The target is a bacterial arylsulfatase.

Target sequence: MAVLKIISETGMFHSACCCTYSEPSTESWYGFLPAVHRRPVSKGKVDFADRSDKINHYITFEVNEGRLKKAVKATVAEYAEKDYILMVSDCVSFSADLARRCRLKVPRVNMTPYGFIEVLSWWNDYIKYE

Starting binder sequence: SLKKRIEALLKHMKEELLYEVKEFIEDKKKNDDDGEISEFLVKIVKKKIKQYKQLLEELIKEFGGITASITITFEIDDDGSYELDFDFTLNN

The two are predicted to dock like this:
Amino acid sequence: MAVLKIISETGMFHSACCCTYSEPSTESWYGFLPAVHRRPVSKGKVDFADRSDKINHYITFEVNEGRLKKAVKATVAEYAEKDYILMVSDCVSFSADLARRCRLKVPRVNMTPYGFIEVLSWWNDYIKYE
Amino acid sequence: SLKKRIEALLKHMKEELLYEVKEFIEDKKKNDDDGEISEFLVKIVKKKIKQYKQLLEELIKEFGGITASITITFEIDDDGSYELDFDFTLNN
Repeated sequence: MAVLKIISETGMFHSACCCTYSEPSTESWYGFLPAVHRRPVSKGKVDFADRSDKINHYITFEVNEGRLKKAVKATVAEYAEKDYILMVSDCVSFSADLARRCRLKVPRVNMTPYGFIEVLSWWNDYIKYE
Repeated sequence: SLKKRIEALLKHMKEELLYEVKEFIEDKKKNDDDGEISEFLVKIVKKKIKQYKQLLEELIKEFGGITASITITFEIDDDGSYELDFDFTLNN
């Protein structure tokens, strides 16, 4: 069993994901940011920073552990090659593609961080939503 | 209540969309590029507005008995000044 947490950050409208595994017990963070700090269009980079102190809004799902690992690997590989384009291919599109690979129902529209979590809460069974 | 949840969602989406538009405008001012970023911004914002309206109509349809009128308008002038209005009305 694994847990996928998808967050919206306080103060900055940013989305990130936290994957918690049980064998071994580990926790890893993933997100997508512009390589040039705060540029709305730049080369993108996958980010691994722990964002647990910045959570404003979040949702958690139980996910098969093997599926989550495969989803993370595929999403990171895809986004390592992508440009960052705010509103198009950004932090939320990363979170949405990861969630989709975990068989969650996701909107086809690139959402805002808060809006994405709300739609997930309406369309999916979750462990916790705050 | 469901109405409160929809209102909160729409208010947050408005705040987040305004933030994203502001980020593009500030980048343009910082880099002093002429019209190209503004045309790009306009295309992205208009596409997102159309997509948001379609998504919200789909979501509200699921809840029956509630109708929503959603208007999102965006205009930007040559000097980078802009208006983004996000209005909605929820009816039982």

All structures and binding effects described here are computed, and none has been measured.

## Mutant 1: H12Y

What does H12Y, in the binder's first helix, do to the starting design?

Result: Predicted binding is about the same. Histidine and tyrosine both rest against target Y114, so either ring seems adequate here. H12 stays.

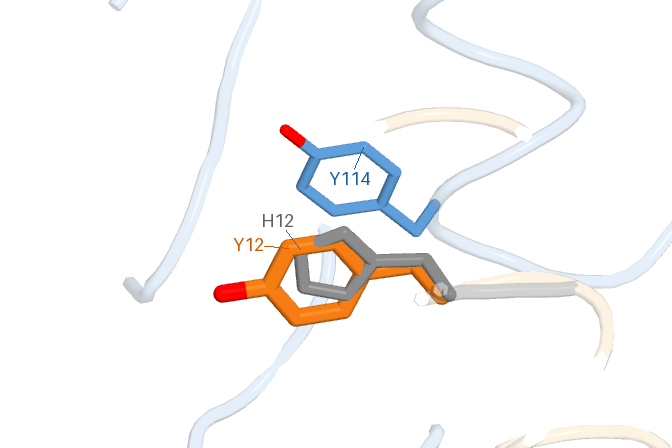
H12Y beside target Y114, with the old side chain gray, the new one orange and the target's residues blue. The close-ups each come from a single predicted structure, whose polar contacts are dashed; only those that persist from model to model count as bonds in the text.

## Mutant 2: A8K

How does the starting design respond to A8K, also in the first helix?

Result: Predicted binding is stronger. Alanine and lysine both only graze target Y114, so the residue's own contacts do not explain the gain. Elsewhere, binder L9 now meets target Y114 and binder F63 meets target W123, which may point to an indirect effect. This becomes the best design so far.

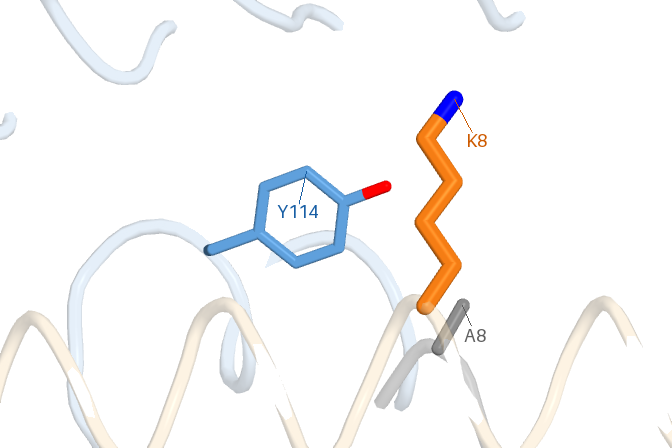
A8K with target Y114.

## Mutant 3: N31W

What follows from N31W, farther along the first helix?

Result: Predicted affinity falls sharply. Asparagine had little contact with target R39, whereas tryptophan lies against both R39 and V41. However, binder F24, D27 and F40 lose packing with target V41, R39 and I85, respectively. The bulky ring may be displacing its neighbors. The edit is dropped.

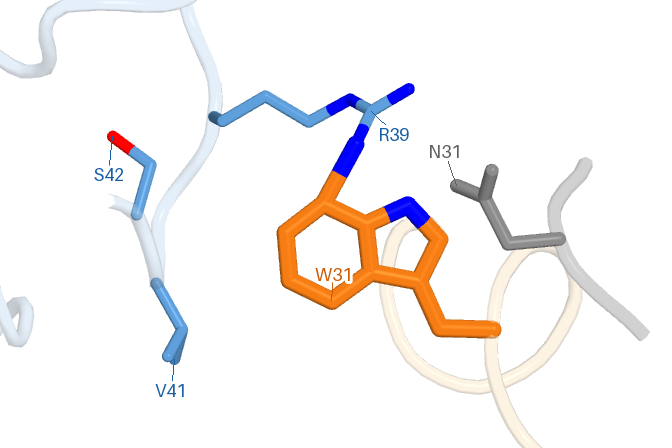
N31W with target R39, V41 and S42.

## Mutant 4: K48L

How does K48L, in the second helix, affect the best design so far?

Result: The mutant is predicted to bind much worse. Lysine lay along target M87 and hydrogen-bonded to the backbone of M87 and N110. Leucine cannot make those bonds and contacts target I85 instead. The binder shifts, and its R5 loses a salt bridge to target E118 and a hydrogen bond to S121. Lysine's polar tip probably helps position the helix, and it stays.

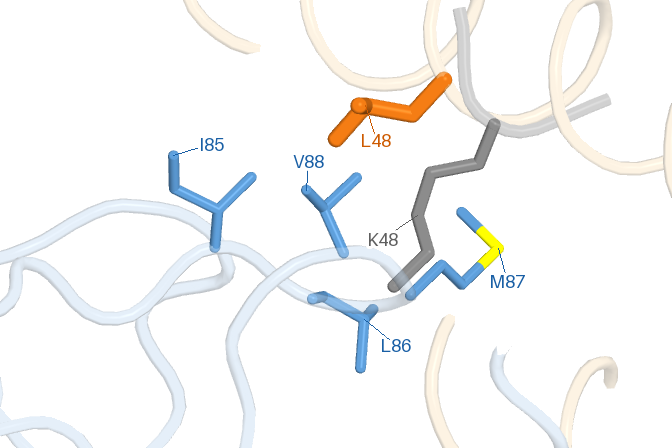
K48L with target I85, L86, M87 and V88, the old binder laid onto the new pose.

## Mutant 5: E16F

What is the effect of E16F, midway along the first helix?

Result: The predicted effect is strongly negative. Glutamate sat against target F13, T112 and Y114, hydrogen-bonding to T112 and the backbone of Y114. Phenylalanine touches target F13, T112 and P113 but has no atoms to form those bonds. This site apparently needs a hydrogen-bond acceptor more than extra nonpolar surface. E16 is kept.

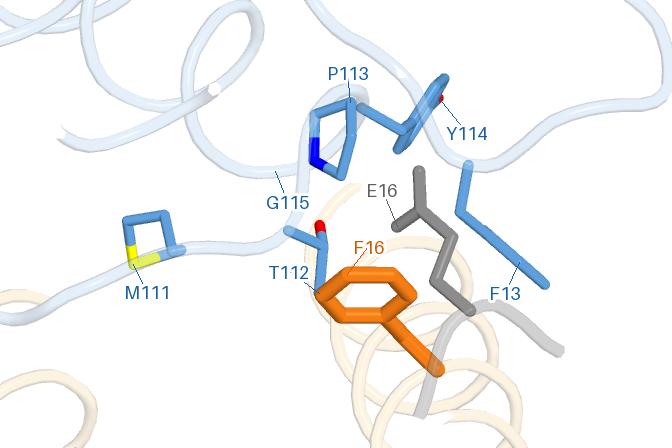
E16F with target F13 and M111 through G115.

## Mutant 6: D27L

How does the binder fare with D27L in its first helix?

Result: The edit is predicted to weaken binding greatly. Aspartate contacted target R39 and P40 and formed a salt bridge with R39. Leucine lies against target P40 and V41, leaving the arginine without that partner. The lost charge pair is the likely cause, and D27 remains.

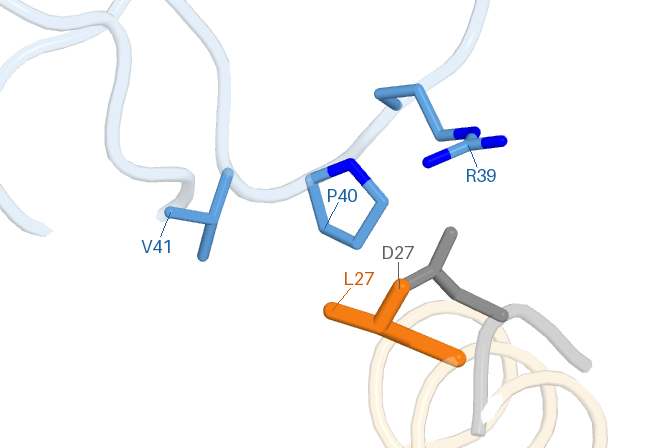
D27L with target R39, P40 and V41.

## Mutant 7: L17V

Does L17V, in the first helix, alter the best design so far?

Result: Predicted affinity is essentially unchanged. Both side chains only brush target T112, and contacts elsewhere are both gained and lost. With so little direct contact, shortening this side chain seems to cost little. L17 stays.

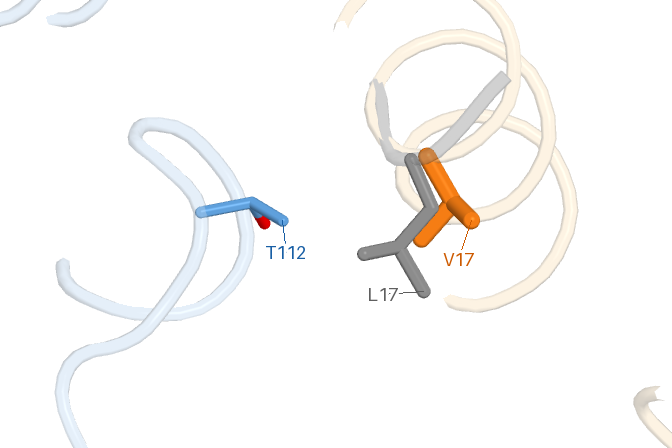
L17V with target T112.

## Mutant 8: F24Y

What happens when F24Y adds a hydroxyl to a ring in the first helix?

Result: Predicted affinity rises. Tyrosine keeps phenylalanine's contacts with target P40, V41, L86 and M87, and adds a hydrogen bond to the backbone of L86. Gaining that bond without sacrificing the ring's fit plausibly explains the improvement. Binder L9 and L59 also gain contact with target W122 and V119, respectively. The best design so far now carries A8K/F24Y.

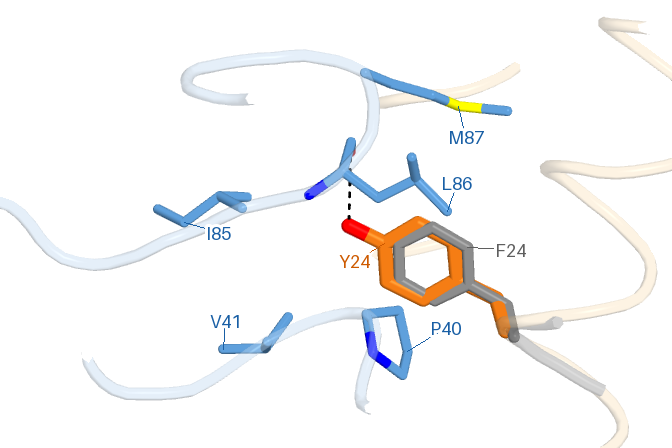
F24Y with target P40, V41, I85, L86 and M87.

## Mutant 9: G64Q

What does G64Q, at the end of the second helix, do?

Result: Predicted binding is weaker. Neither residue touches the target consistently, so direct contacts offer no explanation. Binder K48 loses its hydrogen bond to the target M87 backbone, and binder L59 loses contact with target V119. Glycine can adopt backbone angles that help end a helix, which might matter here. G64 is retained.

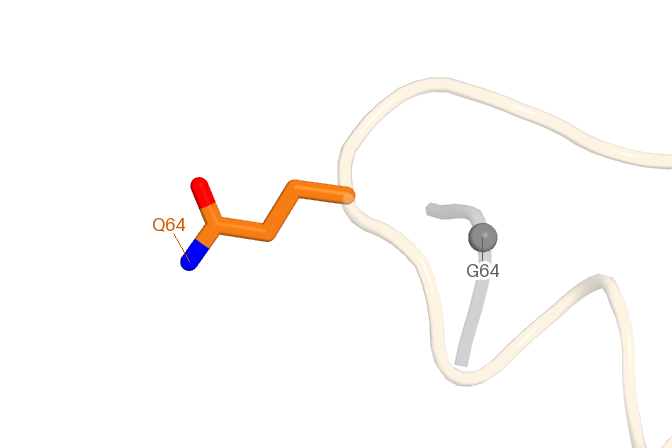
G64Q, with the old binder laid onto the new pose and no target residue near enough to be drawn.

## Mutant 10: E23Q

How does removing a charge from the first helix with E23Q turn out?

Result: The mutant is predicted to bind about equally well. Glutamine keeps glutamate's contact with target L86 but gives up the salt bridge to R38. That charge pair seems to contribute little, unlike the one between binder D27 and target R39. E23 stays.

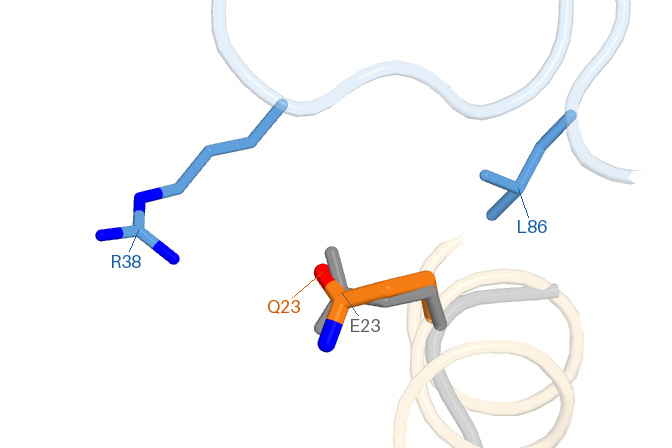
E23Q with target R38 and L86.

## Mutant 11: Y24L

What comes of revisiting binder position 24 with Y24L?

Result: Predicted binding is far weaker. Leucine still reaches target P40, L86 and M87, but loses V41 and the hydrogen bond to the L86 backbone. In the second helix, binder F40 parts from target I85, and binder I44 and V45 from target M87. Since phenylalanine also lacks the hydroxyl and was tolerated better, the ring itself probably matters. Y24 is kept.

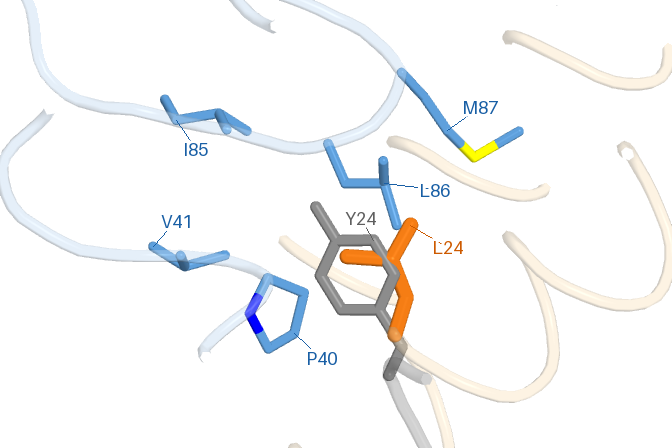
Y24L with target P40, V41, I85, L86 and M87.

## Mutant 12: E20F

How does the best design so far respond to E20F in the first helix?

Result: Predicted affinity drops steeply. Glutamate lay against target L86 and M87, close to the like-charged D90. Phenylalanine removes that repulsion, keeps both contacts and adds target T112, while binder V45 loses contact with target M87. The contacts alone do not account for so large a drop, though the ring may be too bulky. The edit is discarded.

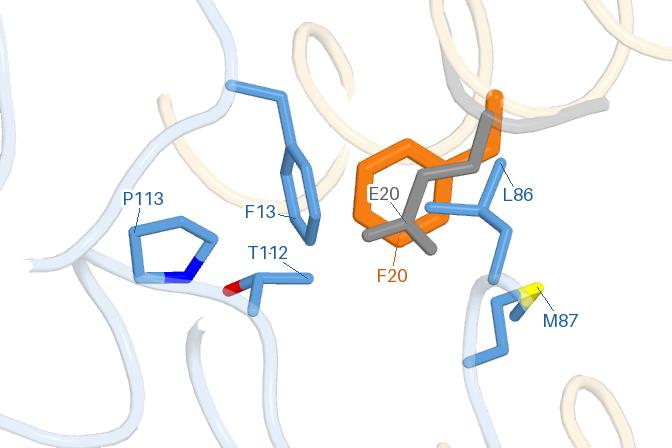
E20F with target F13, L86, M87, T112 and P113.

## Mutant 13: E20V

What does E20V do at the same position?

Result: The edit is predicted to strengthen binding. Valine also removes the charge near target D90, and it nestles among target F13, L86 and M87. Contacts shift elsewhere: binder Y52 gains target M87, for example, while binder K48 loses its bond to the target N110 backbone. Together, the variants suggest that this site suits a nonpolar side chain provided it is compact. The best design so far now carries A8K/E20V/F24Y.

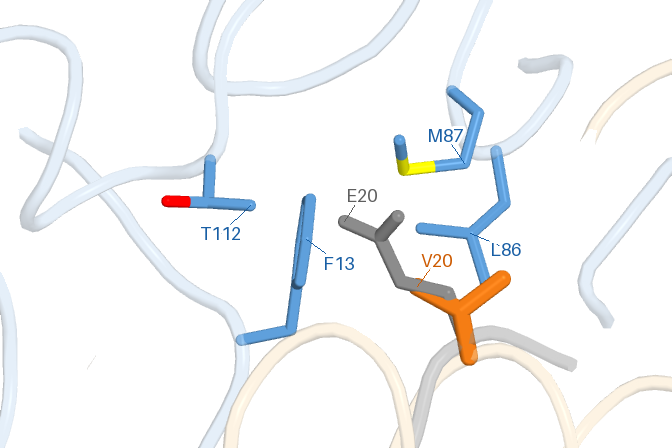
E20V with target F13, L86, M87 and T112.

## Mutant 14: Y52Q

What is the consequence of Y52Q in the second helix?

Result: The predicted effect is negative. Tyrosine spanned target M87, V109, M111 and T112 and hydrogen-bonded to the backbone of N110. Glutamine retains only the M111 contact. Although it is polar too, it appears unable to replace the ring's breadth and reach. Y52 remains.

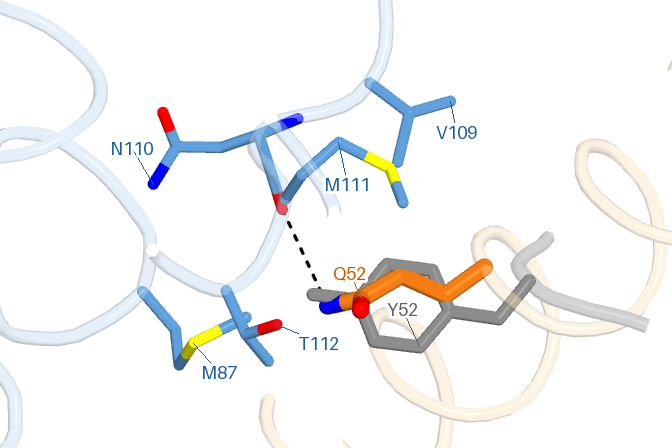
Y52Q with target M87 and V109 through T112.

## Mutant 15: L9N

How does L9N, early in the first helix, fare?

Result: This mutant is predicted to bind far worse. Leucine rested against target Y114 and E118, while asparagine keeps only E118. Binder L17 and Y52 also lose contact with target M87, and Y52 with target V109. A small polar amide is probably a poor substitute for leucine beside the aromatic Y114. L9 is kept.

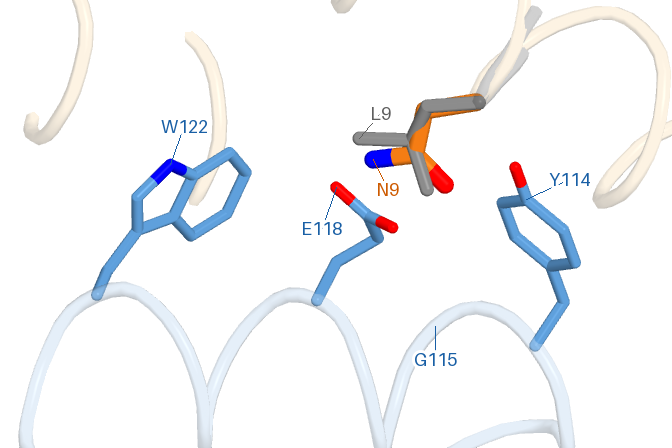
L9N with target Y114, G115, E118 and W122.

## Mutant 16: E23M

What happens with E23M in the first helix?

Result: Predicted binding hardly changes. Methionine trades the salt bridge with target R38 for contact with L86. As with glutamine, the charge seems dispensable, and a nonpolar replacement offers no clear advantage. E23 stays.

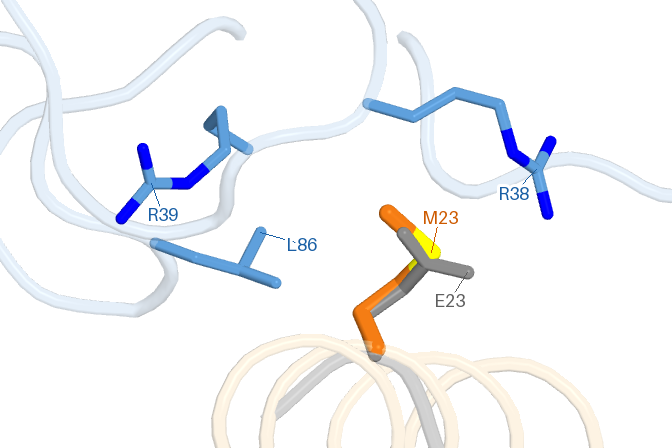
E23M with target R38, R39 and L86.

## The final design

The best design overall carries A8K/E20V/F24Y. It is predicted to bind much better than the starting design, and its modelled interface is a confident one.

Final binder sequence: SLKKRIEKLLKHMKEELLYVVKEYIEDKKKNDDDGEISEFLVKIVKKKIKQYKQLLEELIKEFGGITASITITFEIDDDGSYELDFDFTLNN

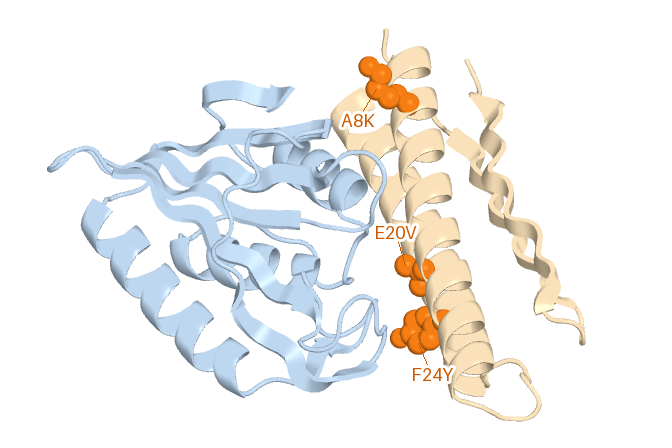
The whole final complex, with the target pale blue, the binder pale orange and side chains that differ from the start as orange spheres.

## What this target wants

Around the target's L86 and M87 loop, the predictions favor a compact nonpolar residue at binder position 20 and an aromatic ring at 24, preferably tyrosine for its bond to the target backbone. They also favor the broad ring of binder Y52 across target M87 and V109 to T112, and the nonpolar binder L9 beside target Y114.

Among polar binder residues, they favor keeping E16 for its hydrogen bonds to target T112 and Y114, D27 opposite target R39, and K48 beside target M87. Lysine at binder position 8 and glycine at 64 are preferred too, probably for indirect reasons. Binder positions 12, 17 and 23 tolerate the substitutions tried. Binder L55, L59 and F63 provide nonpolar contact with target W122 and W123, but were not varied.

The edits to avoid, according to the predictions, are bulky rings at binder positions 20 and 31, nonpolar replacements at 16, 27 and 48, loss of the ring at 24 or 52, and a small polar residue at 9.